# A nanobody against a tetratricopeptide repeat-containing protein

The target was a tetratricopeptide repeat-containing protein from Reichenbachiella, and the sequence used may represent a single domain of it.

Target sequence: MKNTIKTITFVVAAVLFMNTSSFASGAKEKAVEKAVSVVENGAPDDWMLLAEQADYLIKKNAGIANAKGWIQESLSIKEAPYNLEVMGDYYSKCNLNKQATEYYIKSMDAMKVENANVNTTHIQDKIAALR

Starting nanobody (VHH) sequence: DVQLQESGGGLVQAGGSLRLSCAASGSISSFEAVGWWRQAPGKEREFVARILSSGKIQLADSVKGRFTISIDSAENTLALQMNRLKPEDTAVYYCFARGDDLYWGQGTQVTVSS

Predicted complex (target, then binder):
């Protein structure tokens, strides 16, 4: 449970030394506990649930290890535009821009399979935002 | 890097029993979830059973009352006891472990003849 907090402490310590780190750490722990509870109480084959909880943690910058495992299992059940994008978001959070781009492209391709005329601007913007 | 190795598959008559085992190179108790999925020819992979790090056990409805999942911590193995087997249980059975990564075994074939 504390892995992400330890990692964030190392990373954040190079930027700023503020009391907000303590509040952020507590809120991040609560976010992880909530997400773990949702995953454990959900159906084991619910790929959408796994992706949603991974997405939630990625956006909170919390429990990145849990999010990784959940999104990998989600994708192993079904590849869909949403969970492919969440995997891209995971890699973007990790500064792994090549891998992030690969998954964003997979997401865009999956969107086009579902609807050839779908607007993919948001995904293209995410790709462009990677350096 | 964790490696998973399944064993115990084979051919059995309907109504029979098999016990699958999964040996892991890393500690099985360290994962958030460990369990079994199966895939029949021409079908999508299907959840069978898992054990969560909390100790909670979940089974697919199709196997409840017939299959039992367990961990032997001393042997560092995951087991699936399969009783009252049916032809529709015929599949390749995969051991899985999920933590900060997801690991799969190579699979073991179970064939249930009528």

The site on the target was mostly helical. It included a stretch from Ala65 to Ile77, the helical residues Val39, Glu40 and Leu50, and a loop carrying Gly42, Pro44 and Asp45. Residues are numbered sequentially along each chain, not by an antibody convention.

All structures and binding outcomes described here were predicted by computation rather than measured. Each variant was made from the best design so far, called the template, and compared with it.

## Contacts from CDR2 and CDR3

Following L52F, the complex showed essentially unchanged predicted binding. Leu52 in the binder's CDR2 rested against target Glu40, and the phenylalanine did the same. Nearby, binder Ser54 gained a hydrogen bond to Glu40 and binder Lys56 settled against that residue, while binder Gln58 lost contact with target Pro44. These changes may have offset one another, and the template kept its leucine.

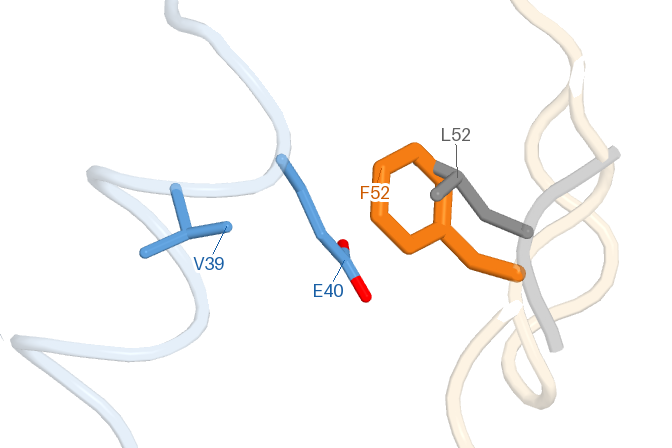
The L52F edit, with the old side chain in gray, the new one in orange, and target Val39 and Glu40 in blue. The close-ups each come from a single predicted structure, whose polar contacts are dashed; some don't hold up in repeat predictions, and the text doesn't count them.

R98A, when compared with the template, produced far looser predicted binding. Arg98 in CDR3 had lain against target Gly69, Trp70 and Glu73 and formed a salt bridge with Glu73. With alanine there, the binder could not be placed reliably on the target. A methyl group supplies neither the reach nor the charge of arginine, which probably explained the loss. The edit was discarded.

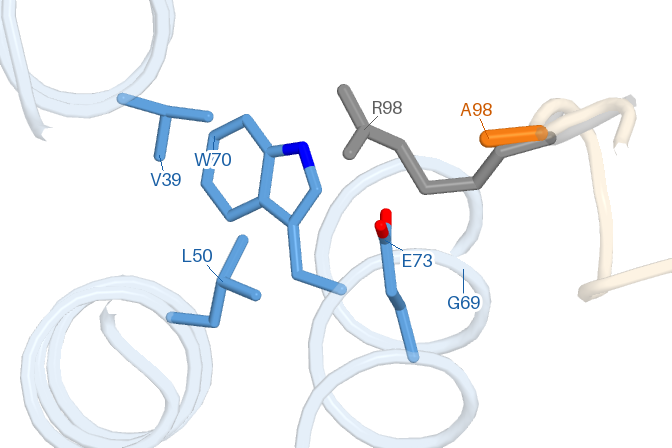
R98A overlaid on the template's pose, with target Gly69, Trp70 and Glu73 among the residues drawn.

Modeling suggested that, upon R50V, the binder lost much of its affinity for the target. Arg50 in CDR2 had leaned on Pro44 in the target loop, whereas the valine variant had no dependable bound arrangement. The short, branched side chain may have been unable to reach the proline ring. Arg50 stayed.

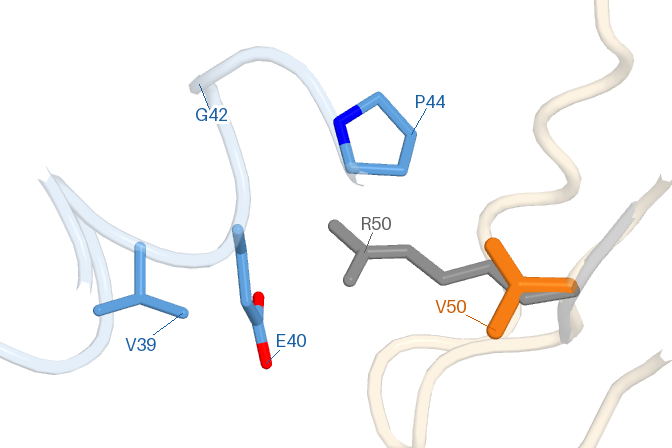
R50V overlaid on the template's pose, near target Val39, Glu40, Gly42 and Pro44.

Following Q58D, the complex showed improved predicted binding. Gln58 in CDR2 had touched target Pro44 and formed a hydrogen bond to the backbone of target Gly42. Aspartate kept the proline contact but gave up the hydrogen bond, so the contacts alone did not explain the gain. They did suggest that this bond was dispensable. The Q58D variant became the template.

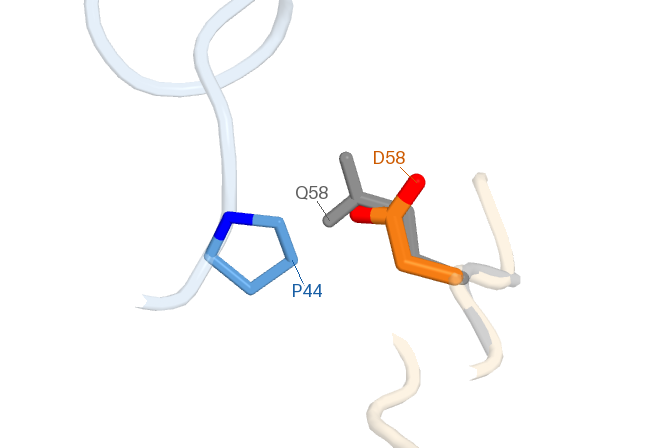
Q58D beside target Pro44, with the earlier binder superimposed on the variant's pose.

L102K, when compared with the new template, produced much weaker computed binding. Leu102 in CDR3 had nestled against target Gln72 and Glu73, with a hydrogen bond from its own backbone to Gln72. The lysine variant yielded no trustworthy model of the complex. Although a positive charge might seem to suit a neighboring glutamate, the position probably needed a nonpolar group to cover the carbon portions of those target residues. The edit was dropped.

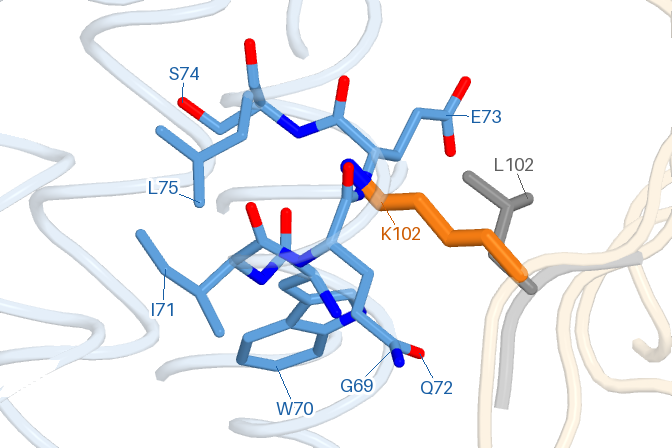
L102K overlaid on the template's pose, alongside target residues Gly69 to Leu75.

## CDR1 and the helix beneath CDR3

Modeling suggested that, upon F31L, the binder lost affinity. Neither phenylalanine nor leucine at this CDR1 position made a persistent contact with the target, but binder Asp100 in CDR3 lost its contact with target Ala65. The aromatic ring may therefore have helped indirectly, by supporting the shape of the binding loops. Phe31 was retained.

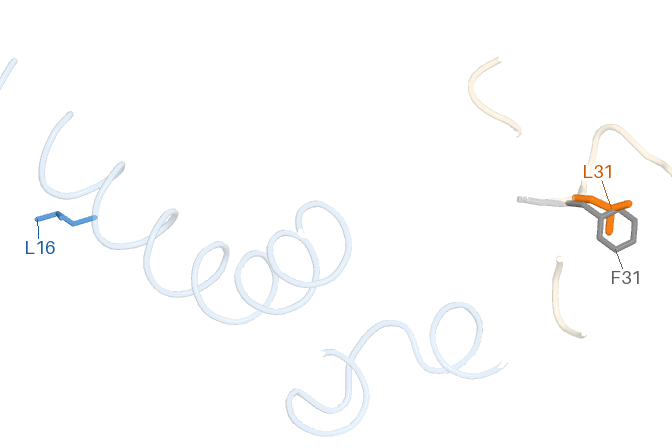
F31L, shown with target Leu16.

Following L102F, predicted binding was about the same. Phenylalanine preserved the backbone hydrogen bond to target Gln72 and the packing against Gln72 and Glu73. It also reached target Ser76, as did binder Trp104, without evident benefit. Taken with the lysine result, this suggested that hydrophobic character mattered more here than exact shape. The template kept Leu102.

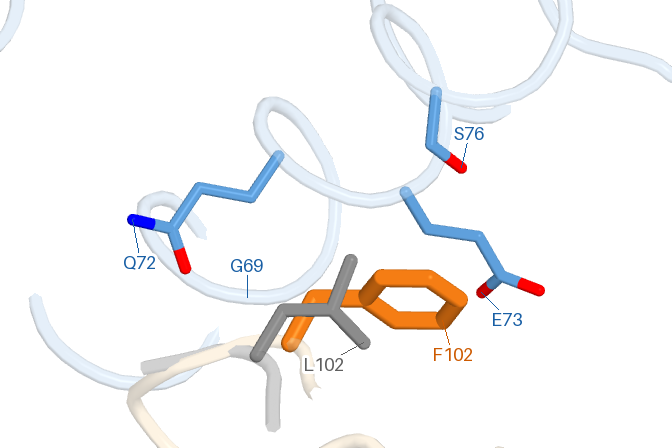
L102F, shown with target Gly69, Gln72, Glu73 and Ser76.

R98K, when compared with the template, produced far looser modeled binding. Lysine conserved the positive charge, yet no convincing complex emerged to reproduce the arginine's contacts with target Gly69, Trp70 and Glu73. Charge alone thus appeared insufficient. Arginine's flat guanidinium group offers a broader packing surface and can pair closely with a carboxylate, and either property may have mattered. The edit was rejected.

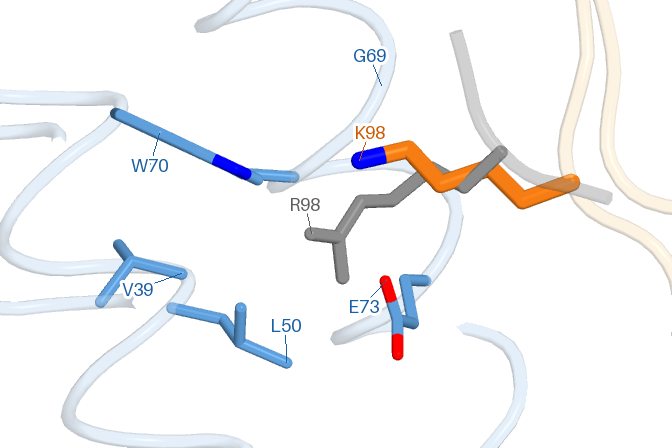
R98K, shown with target Val39, Leu50, Gly69, Trp70 and Glu73.

## Polar and peripheral positions of the loops

Modeling suggested that, upon G55K, the binder retained its affinity. This CDR2 position had no lasting contact with the target as either glycine or lysine. The binder shifted its placement on the target, but the added charge found no steady partner, and the edit was not carried forward.

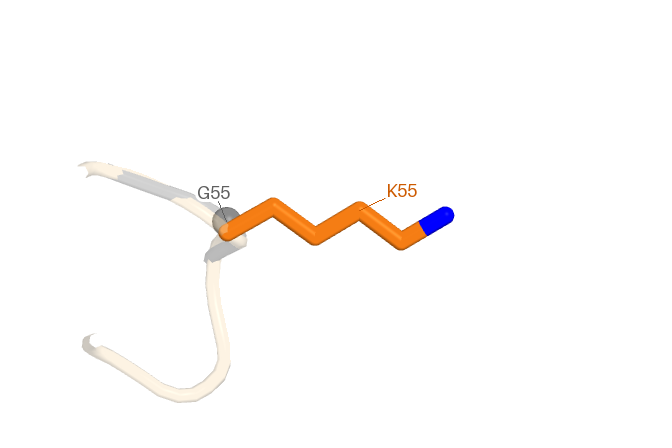
G55K, with the earlier binder superimposed on the variant's pose and no target residue near enough to draw.

Following D101Q, the complex showed little change in predicted binding. Asp101 in CDR3 had formed a salt bridge with target Lys68 and a hydrogen bond to target Gln72. Glutamine hydrogen-bonded to Lys68 and lay against it, but no longer bonded to Gln72. Binder Arg98 also lost its packing against target Glu73, and binder Asp100 parted from target Ala65. A neutral amide seemed acceptable, although the longer side chain may have disturbed its neighbors. The template was unchanged.

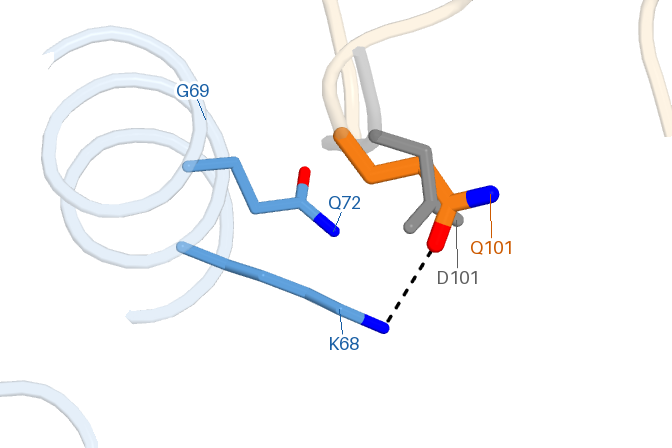
D101Q, shown with target Lys68, Gly69 and Gln72.

D101N, when compared with the template, produced tighter predicted binding. Asparagine replaced the salt bridge to target Lys68 with a hydrogen bond and kept the bond to target Gln72, with no contacts lost elsewhere. Removing a negative charge near an acidic stretch of the target may have helped, provided that the side chain stayed as short as aspartate, which glutamine had not. This variant, Q58D+D101N, became the template.

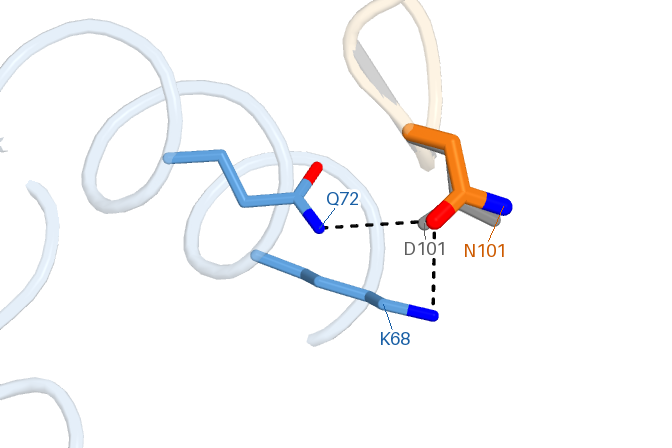
D101N, shown with target Lys68 and Gln72.

Modeling suggested that, upon K56R, the binder suffered a large loss of affinity. Lys56 in CDR2 had donated a hydrogen bond to the backbone of target Glu40. Arginine kept that bond and added another to target Asn41, so the contacts did not account for the decline. An extra hydrogen bond was no guarantee of a better design, and Lys56 stayed.

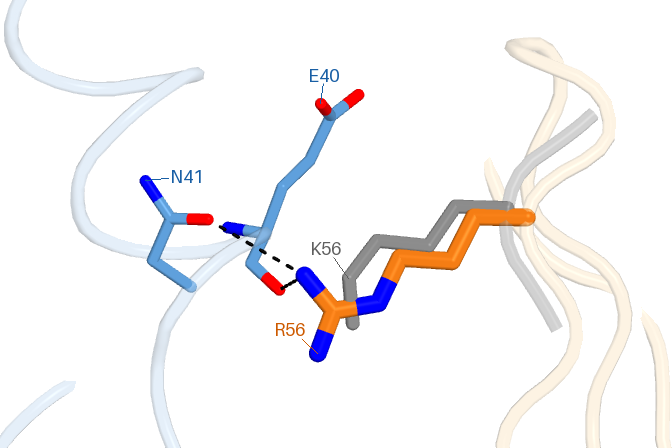
K56R, shown with target Glu40 and Asn41.

## The CDR3 contact patch and the surrounding surface

Following R98K, now made on the Q58D+D101N template, the complex showed severely impaired predicted binding. The arginine's salt bridge to target Glu73 and its packing along the helix again gave way to an uncertain placement of the binder. The preference for arginine therefore held with either aspartate or asparagine at binder position 101, and Arg98 was kept.

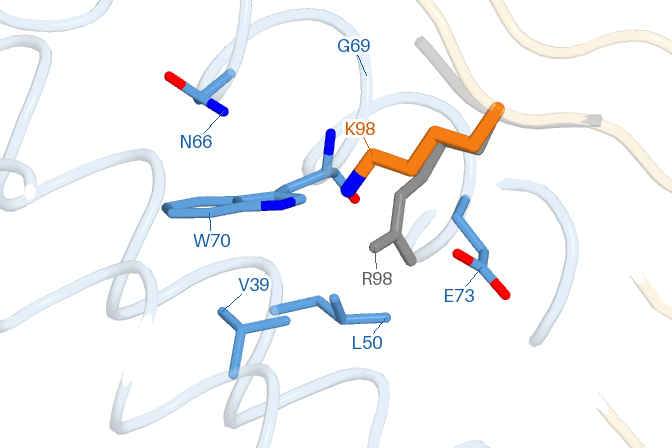
R98K overlaid on the template's pose, with target Asn66, Gly69, Trp70 and Glu73 among the residues drawn.

S29L, when compared with the template, produced roughly equivalent computed binding. Neither serine nor leucine at this CDR1 position engaged the target consistently, so the added hydrophobic surface presumably had nothing there to cover. The serine remained.

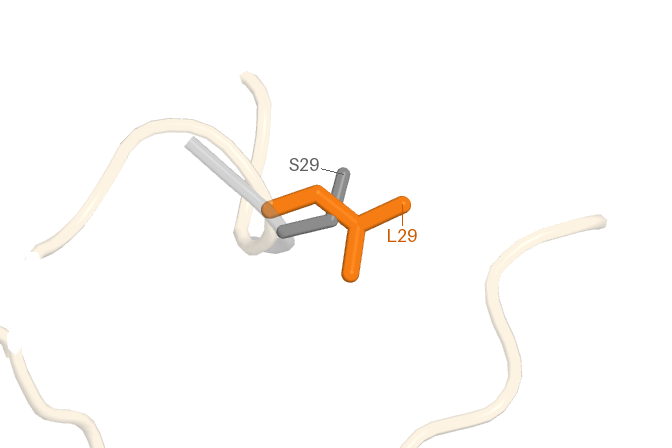
S29L, with no target residue close enough to be shown.

Modeling suggested that, upon S53K, the binder kept about the same affinity. Ser53 in CDR2 lay next to the contacting Leu52 but made no stable contact of its own. Lysine made none either, despite its length and the acidic residues in the site. The edit was not adopted.

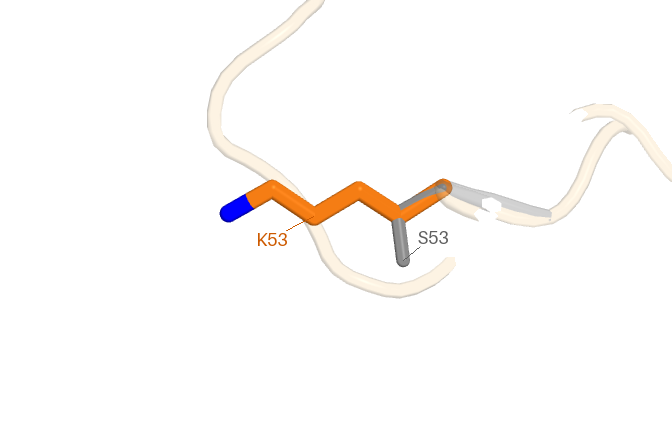
S53K, with no target residue within drawing range.

## The interface as a whole

The best design was Q58D+D101N. It was predicted to bind far better than the starting nanobody, and its interface was modeled with confidence.

Final nanobody sequence: DVQLQESGGGLVQAGGSLRLSCAASGSISSFEAVGWWRQAPGKEREFVARILSSGKIDLADSVKGRFTISIDSAENTLALQMNRLKPEDTAVYYCFARGDNLYWGQGTQVTVSS

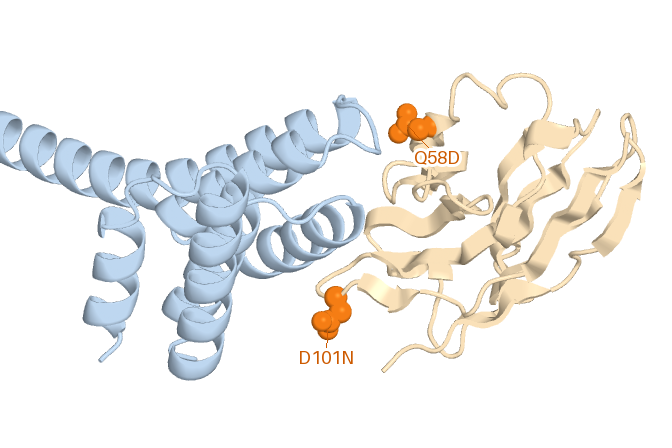
The whole final complex, with the target in pale blue, the binder in pale orange, and the side chains changed by Q58D+D101N as orange spheres.

Along the target helix, the predictions favored arginine at binder position 98, lying against Gly69 and Trp70 and paired with Glu73. They favored a short, neutral amide at 101 to hydrogen-bond with target Lys68 and Gln72, and a hydrophobic residue at 102, either leucine or phenylalanine. At the target loop, they favored binder Arg50 and Asp58 against Pro44, with binder Lys56 bonded to the backbone of nearby Glu40.

Other contacts were present but never tested by an edit. Binder Glu32 hydrogen-bonded to target Asn66 and Trp70, and binder Asp100 touched target Ala65. In the binder's framework, Trp37 covered target Asp45 and Ile77, and Phe47 met target Pro44.

The predictions gave no reward for added charge or bulk at the noncontacting binder positions 29, 53 and 55, or for a larger ring at 52. They argued against shortening Arg50 or Arg98, placing lysine at 102, or trading Phe31 for leucine. They also argued against treating lysine and arginine as interchangeable, since position 98 favored arginine and position 56 favored lysine.